Mutating a nanobody against a cysteine-rich CPCC domain protein

A tryptophan carried on a loop was the landmark of this site on the target, a cysteine-rich CPCC domain-containing protein from Burkholderiaceae. The binder modelled against it was a nanobody of 119 residues.

Target sequence, possibly one domain of the full protein: MDLEYQCNCCDYFTVDARGEWEICPVCFWEDDGFGLDDLDSWSGANHGLTLRQARANFARIGACCEAMRSKVLPVEERGRYRYVPRQV

Starting nanobody: QVQLQESGGGLVQPGGSLRLSCAASGFTFSEYYMYWVRQAPEKGLEWVSTIEDDGSNVYYKDSVKGRFTVSRDNAKNTLYLQMNSLKPEDAAQYYCATVIDYRSGTRYRGQGTQVTVSS

This is the structural model for those sequences.
């Protein structure tokens, strides 16, 4: 799929529009408009997670948080999305 | 079969109050998080609030904290949004929403109810 926007939690291109409450199927981050220029603000849509926390969680467990680990797209199915890792 | 129907919108003056309701059917309401989202003309969909399945925690967009209160009645399959101290920037079509199949990312929402705040 060729989606326009990169998820700020997992770096897969899973989002059709920025900041319009789209939910990333790879990591379950709910896009409420926070970008990589604001890693430490608490996200209300993500129940108080910061992007710094969520990105670290994704690297460790494959989801934005433990509660979503069983609900996200399995690793072997993620290849349907473009992936460009970013350093933060 | 998932159906969500919002009601309670209308025209109010700045500083006024409205109470929205959302009637839900076609799924086990008490097992799902519910969301309020809104859309102003020519703008994208904006997240407003999330309430957990049992109502124990509610999360709000910063700009509505202290003015909006969400509650749910799981016995009546109904979600509520009490809006106080309304501002012109709150004017929008308001939707209740839920996500049932997280892997698909499919969001269910109703037709919405219009909130208009006249200056």
């Amino acid at each position: 799929m060729d989606l326009e926007y990169q998820c700020n939690c997992c770096d897969y291109f899973t989002v059709d529009a920025r900041g319009e409450w789209e939910i990333c199927p790879v990591c379950f981050w709910e896009d409420d408009g926070f970008g990589l220029d604001d890693l430490d603000s608490w996200s209300g849509a993500n129940h108080g997670l910061t992007l710094r926390q969520a990105r670290a969680n994704f690297a460790r467990i494959g989801a934005c948080c433990e509660a979503m680990r069983s609900k996200v797209l399995p690793v072997e199915e993620r290849g349907r999305y473009r992936y460009v890792p970013r350093q933060v | 079969q998932v159906q969500l129907q919002e009601s309670g919108g209308g025209l109010v003056q700045p500083g006024g109050s409205l109470r929205l309701s959302c009637a839900a059917s076609g799924f086990t309401f008490s097992e799902y998080y519910m969301y309020w989202v809104r859309q102003a003309p020519e703008k994208g969909l904006e997240w407003v609030s999330t309430i957990e399945d049992d109502g124990s925690n509610v999360y709000y967009k910063d700009s509505v904290k202290g003015r909006f209160t969400v509650s749910r009645d799981n016995a009546k399959n109904t979600l509520y949004l009490q809006m106080n101290s309304l501002k012109p920037e709150d004017a929008a079509q308001y939707y209740c929403a839920t996500v049932i199949d997280y892997r698909s990312g499919t969001r269910y929402r109703g037709q919405g109810t219009q909130v208009t705040v006249s200056s």

All the structures and binding effects here came from prediction, and none was measured at the bench. Numbering runs sequentially along each chain and follows no antibody scheme.

In the starting model, that tryptophan, W21, was surrounded by the binder's Y35, V37, W47, A97 and R107, with R107 also hydrogen bonding to its backbone. Binder W47 extended to target G44 and A45, while binder Y33 and Y59 lay against target H47. From CDR3, Y102 met target F28 and K71, and R103 met target P74. Each variant was made from, and compared with, the best design so far, which I call the parent. Mutated positions always belong to the binder.

The predicted effect of Y to V at position 35 with Y to S at position 59 was a reduction in binding. These tyrosines, in CDR1 and CDR2, had rested against target W21 and H47 respectively, and the variant could not be placed reliably. Smaller side chains plausibly left gaps, though the two losses could not be separated.

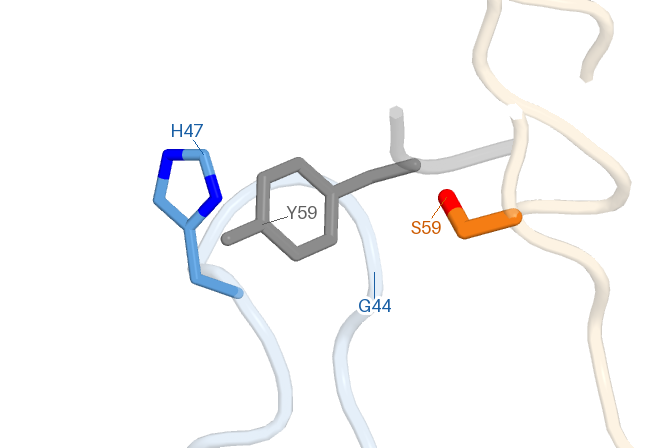
Y to S at position 59 beside target G44 and H47, with the old side chain gray, the new one orange and target residues blue. Each close-up shows one of several predicted models, with close polar atoms joined by dashes; the text follows the consensus of the predictions, so the two can differ.

The model suggested that T to N at position 50 with Y to N at position 59 hindered recognition of the target. In the parent, T50 had grazed target H47 and Y59 had leaned on it. No dependable pose emerged with the asparagines, perhaps because a short amide offered the histidine less surface than an aromatic ring.

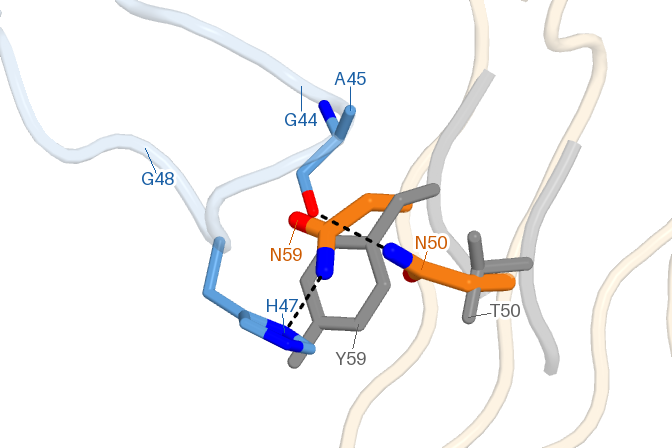
Y to N at position 59 and T to N at position 50, with target G44, A45, H47 and G48.

The variant with I to L at position 100 and R to G at position 107 was expected to bind less tightly than the parent. I100 had made no lasting contact, whereas R107 had lain against target W21 and bonded to its backbone. That made the glycine the likelier culprit, but the mutations came together and the new pose was uncertain.

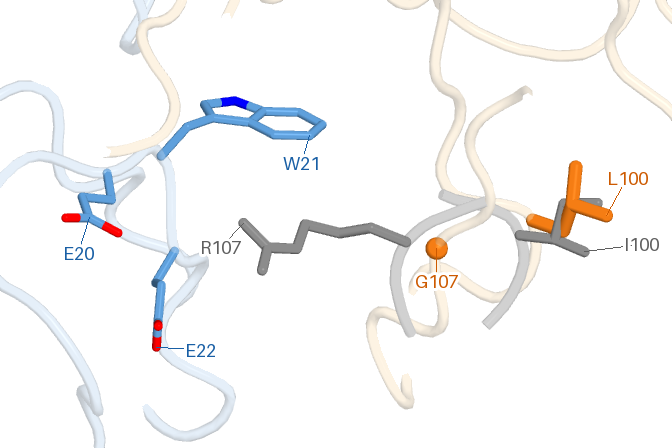
R to G at position 107 and I to L at position 100, laid onto the parent's pose beside target E20, W21 and E22.

Computationally, the binder carrying R to Y at position 103 bound favorably compared with the parent. The arginine had rested on target P74, while the tyrosine lay against target K71 and V72, where a helix gave way to a loop. Its ring may have suited the valine and the nonpolar stem of the lysine. This variant became the parent.

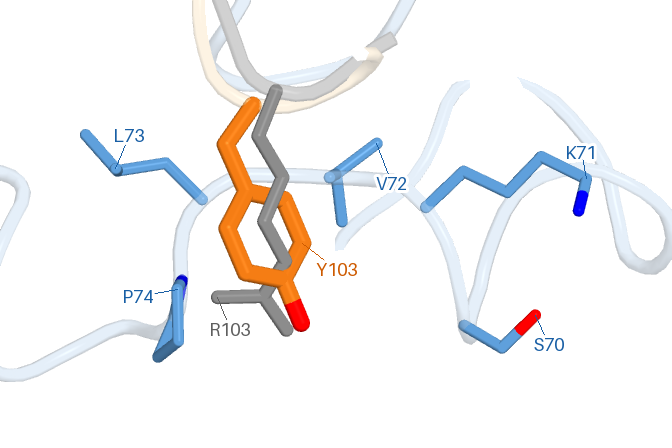
R to Y at position 103, with the target stretch from S70 to P74.

With Y to Q at position 102 and R to M at position 107, predicted binding came out much weaker. Y102 had covered target F28 and K71. In this parent, R107 had bonded to the backbone of target E20 and W21 and lain along W21 and E22. The variant found no convincing pose, consistent with losing both an aromatic ring and a good hydrogen bond donor.

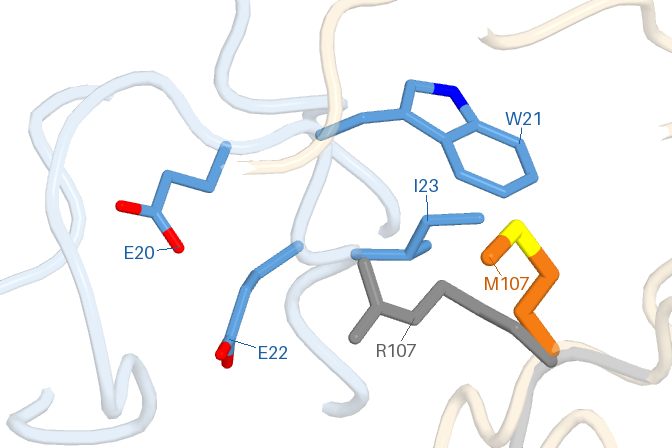
R to M at position 107, laid onto the parent's pose beside target E20 through I23.

The computed effect of Y to F at both positions 102 and 103 was a large reduction in binding. Between them, the tyrosines had contacted target F28, K71 and V72. Only their hydroxyls were removed, yet the model could no longer settle on a complex. Neither had shown a hydrogen bond to the target, so the contacts did not explain the loss.

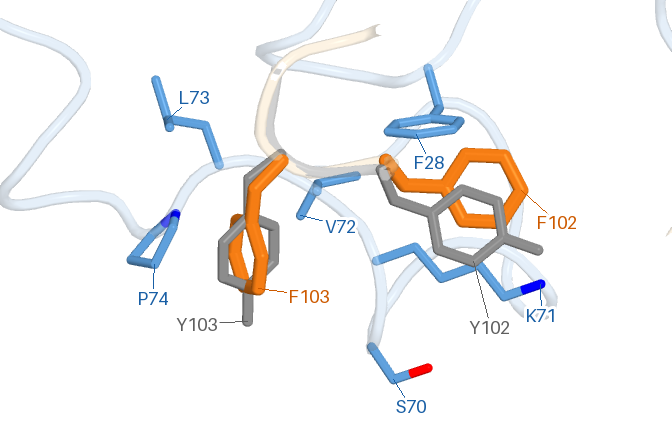
Y to F at positions 102 and 103, with target F28 and S70 through P74.

The model suggested that Y to I at position 35 with Y to Q at position 103 hindered recognition. I35 still met target W21, but Q103 only brushed target P25, F28 and K71, where the tyrosine had sat against K71 and V72. Binder R107 also slipped off target E22. There were gains, as binder Y33 and E52 hydrogen bonded to target E30 and H47 respectively and binder Y59 reached target G44, but these apparently did not compensate.

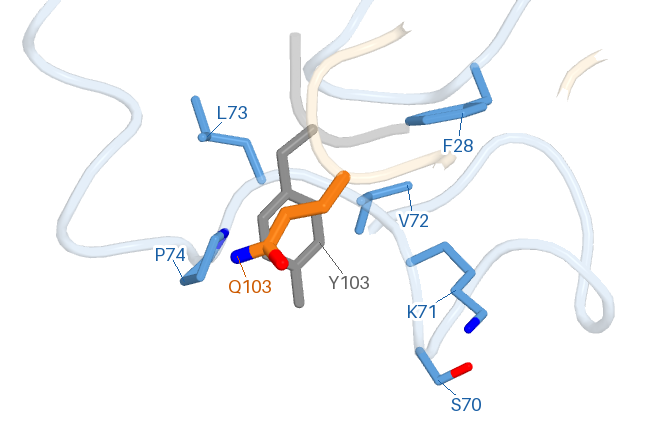
Y to Q at position 103, with target F28 and S70 through P74.

The variant with D to E at position 101 and Y to R at position 103 was expected to bind more tightly, and it became the parent. The restored arginine ran along target V72, L73 and P74, replacing the tyrosine's hold on K71 and V72. The design now differed from the start only by E101, which pointed to a benefit from the longer acid. Neither acid touched the target consistently, so any such benefit was presumably indirect.

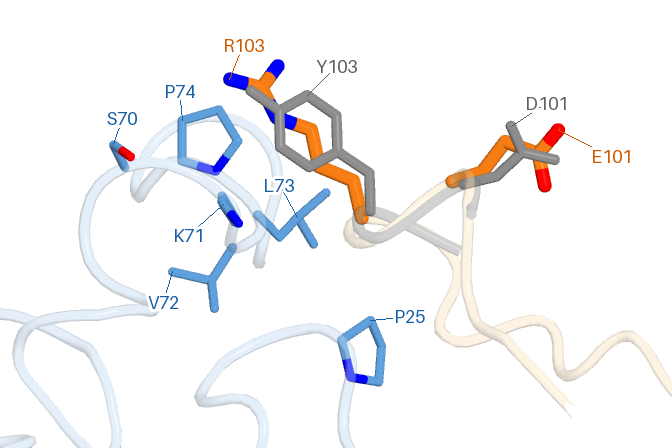
Y to R at position 103 and D to E at position 101, with target P25 and S70 through P74.

Computationally, the binder carrying R to K at position 107 bound far less favorably than the parent. The arginine had bonded to the backbone of target E20 and W21, lain against W21 and E22, and formed a salt bridge with E22. Lysine kept only the W21 interactions. Positive charge alone was evidently not enough, and I would infer that the broad guanidinium group mattered because it can engage several acceptors at once.

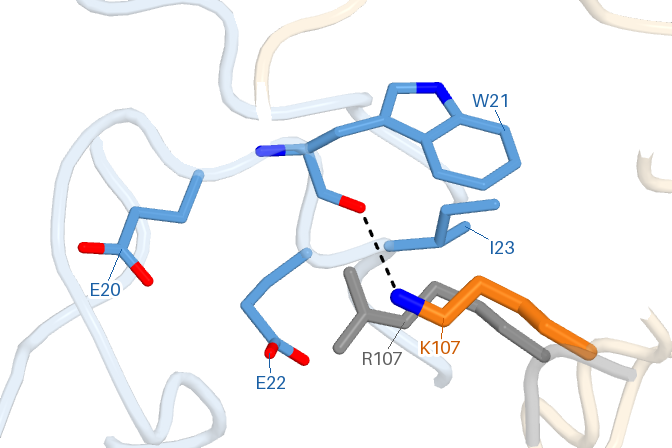
R to K at position 107, with target E20, W21, E22 and I23.

With S to E at position 30, predicted binding came out about equal to the parent's. This CDR1 position made no persistent contact with either side chain, so the added charge probably had little to act on. The mutation was not kept.

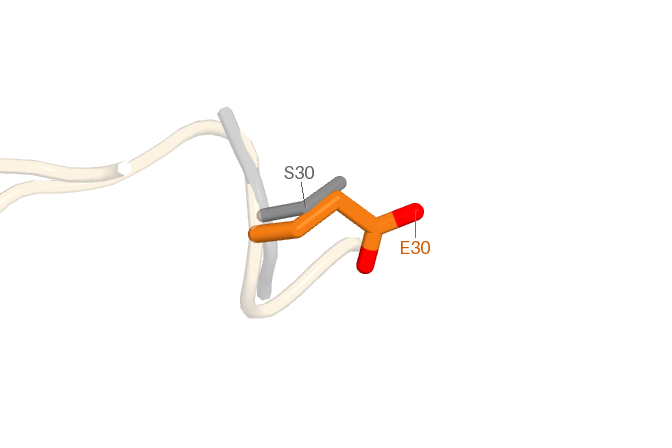
S to E at position 30, with no target residue close enough to draw.

The predicted effect of I to A at position 100 with T to N at position 106 was an improvement in binding, and both were carried forward. Neither position held a stable contact before or after, but the interface shifted around them. Binder Y33 gained target K71, binder Y35 gained target I23, and binder L45 formed a main-chain hydrogen bond with the backbone of target W21. Binder R103 left target L73, and binder R107 exchanged its bonds to the backbone of target E20 and W21 for those of T14 and I23. The pair may have let CDR3 settle differently, though neither could be credited alone.

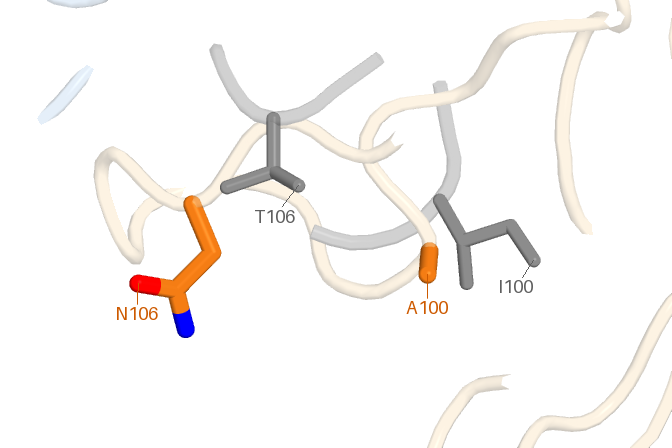
I to A at position 100 and T to N at position 106, with no target residue close enough to draw.

The model suggested that Y to R at position 59 severely hindered recognition. The arginine kept the tyrosine's contact with target H47, and added a salt bridge to target E30 and hydrogen bonds to H47 and the backbone of target G44 and A45. Those contacts did not explain the outcome. Burying a flexible, charged side chain may have cost more than the new bonds returned.

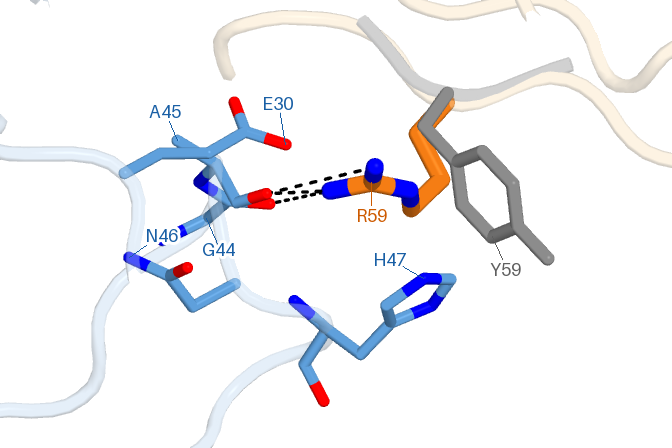
Y to R at position 59, with target E30 and G44 through H47.

The variant with Y to S at position 59 and G to M at position 105 was expected to bind much less tightly. Serine only skimmed target G44 and H47, giving up the tyrosine's firmer contact with the histidine. Methionine reached target Y81, where glycine had lightly touched target P25, L73 and R80. Binder Y33 moved from target K71 to M68 and binder T50 met H47, while the backbone bonds from binder L45 to target W21 and binder S104 to target R80 disappeared. Either mutation could have unseated the binder.

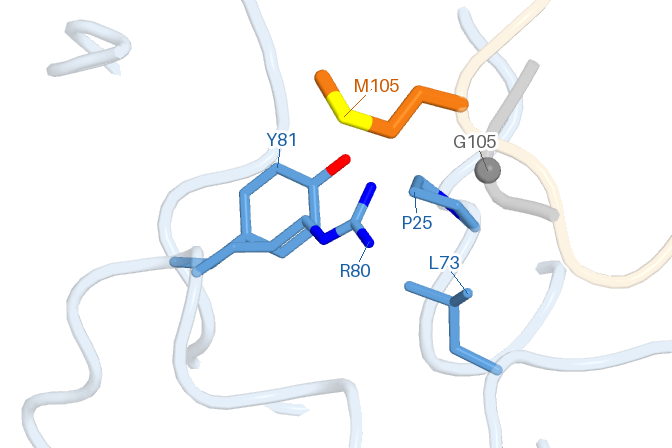
G to M at position 105, with target P25, L73, R80 and Y81.

Computationally, the binder carrying V to M at position 99 and S to E at position 104 bound very unfavorably compared with the parent. Methionine kept the valine's contact with target F28 and added target I23. Glutamate lost the backbone hydrogen bond that S104 had made to target R80 and hardly engaged that arginine, despite the complementary charge. The lost bond was a plausible cause, but crowding by methionine remained possible.

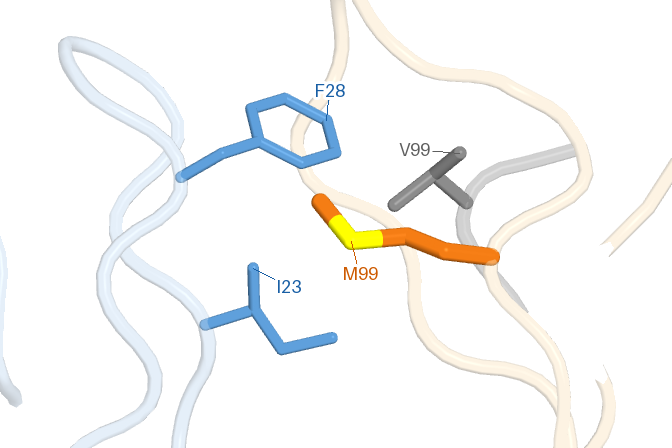
V to M at position 99, with target I23 and F28.

With R to Y at position 103 and R to K at position 107, modelled binding came out much weaker. Tyrosine covered target K71 through P74 and bonded to the backbone of target S70, but lacked the main-chain pairing that R103 had made with K71. Lysine kept the salt bridge to target E22 and contact with I23, yet lost the arginine's bonds to the target backbone at T14 and I23. Binder S104 also released target R80. The earlier single mutations made lysine the stronger suspect, although tyrosine was not tested alone in this parent.

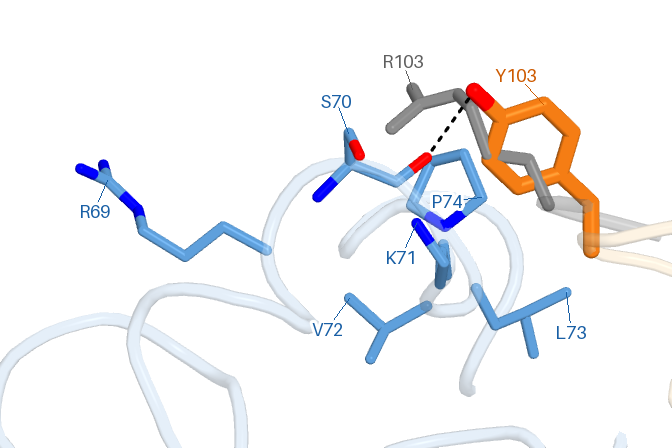
R to Y at position 103, with target R69 through P74.

The computed effect of E to L at position 31 with G to S at position 55 was neutral, and the parent was retained. Neither position engaged the target steadily in either design. Changes elsewhere seemed to balance: binder Y35 and V99 picked up target E30 and I23 respectively, while binder R103 and R107 eased away from target K71 and I23.

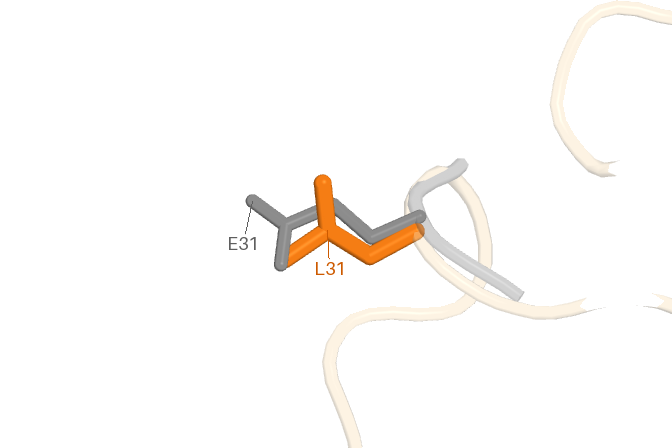
E to L at position 31, with no target residue close enough to draw.

The model suggested that Y to D at position 35 with G to N at position 105 greatly hindered recognition. Y35 had lain against target W21 and I23, and G105 had sat just within reach of target P25, L73 and R80. The variant gave no trustworthy pose. A carboxylate would seem a poor match for that nonpolar patch, and asparagine may not have fitted where glycine did.

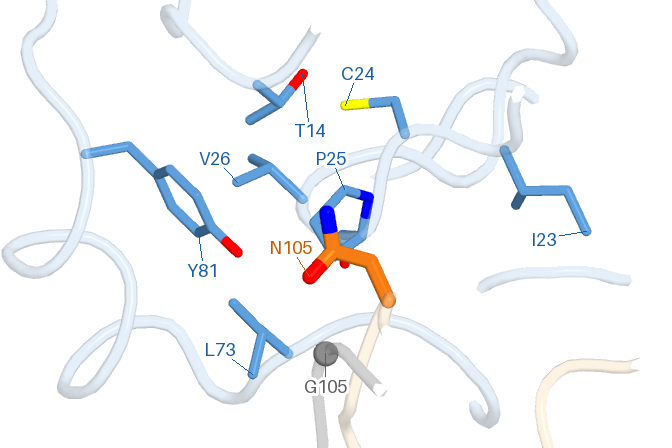
G to N at position 105, laid onto the parent's pose among target residues including I23, P25, L73 and Y81.

The variant with R to S at position 103 and S to R at position 104 was expected to bind far less tightly. R103 had contacted target S70, K71 and P74, and the main chain at these positions had bonded to target K71 and R80. After the swap, the binder's placement was unresolved. It may have suffered both from lost packing and from a positive charge brought near R80.

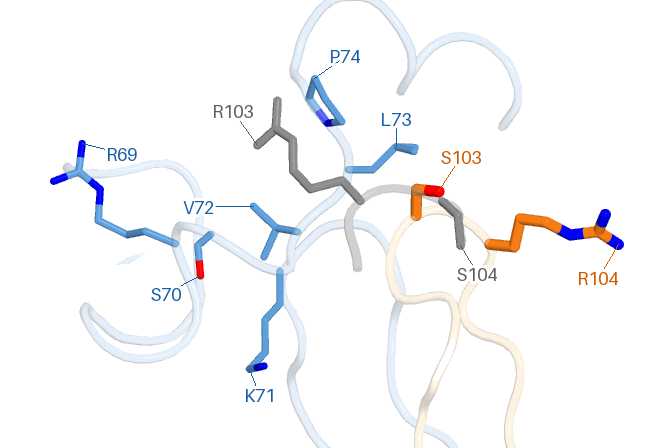
R to S at position 103 and S to R at position 104, with target R69 through P74.

Computationally, the binder carrying Y to F at position 35 and S to W at position 104 bound much less favorably than the parent. Phenylalanine could in principle have preserved the ring contacts with target W21 and I23, whereas tryptophan added considerable bulk where S104 had bonded to target R80. I suspected the bulk, but without a reliable pose or a single mutation I could not rule out the missing hydroxyl at position 35.

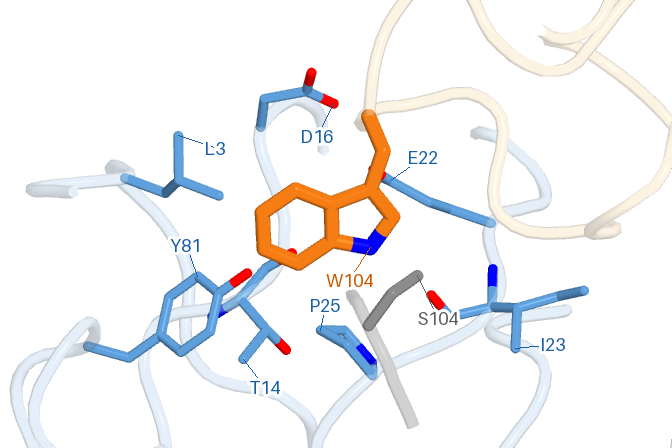
S to W at position 104, laid onto the parent's pose among target residues including T14, E22, I23, P25 and Y81.

The best design overall carried I to A at position 100, D to E at position 101 and T to N at position 106, with position 103 back at its original arginine. It was predicted to bind far better than the start, and its interface was modelled with confidence.

Final nanobody: QVQLQESGGGLVQPGGSLRLSCAASGFTFSEYYMYWVRQAPEKGLEWVSTIEDDGSNVYYKDSVKGRFTVSRDNAKNTLYLQMNSLKPEDAAQYYCATVAEYRSGNRYRGQGTQVTVSS

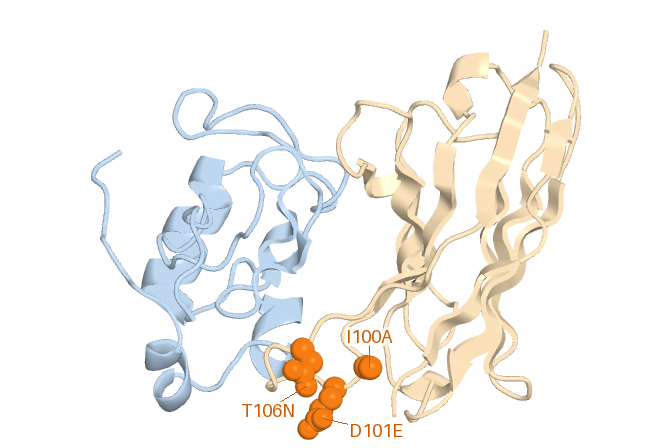
The whole final complex, with the target pale blue, the binder pale orange and the side chains that differ from the start as orange spheres.

The predictions favored a binder that enclosed target W21 with aromatic and aliphatic side chains, here Y35, V37, W47 and A97, while the main chain of binder L45 bonded to target E20 and W21. They favored tyrosine at position 59 against target H47, and the best design retained V99 and Y102 over target F28, with Y33 and Y102 against target K71. The clearest preference was for arginine at position 107, engaging both target E22 and the nearby backbone. Position 103 accepted arginine or tyrosine along the target's K71 to P74 stretch, depending on context, and was followed by a small serine and glycine near target R80.

The predictions argued directly against lysine at position 107 and arginine at position 59, however attractive the latter's polar contacts looked. Less directly, since the mutations came in pairs, they argued against replacing Y35 or Y102, shrinking Y59, putting serine or glutamine at position 103, or enlarging positions 104 and 105. What they favored was keeping the contact residues and adjusting their CDR3 neighbors, as with A100, E101 and N106, none of which held the target directly.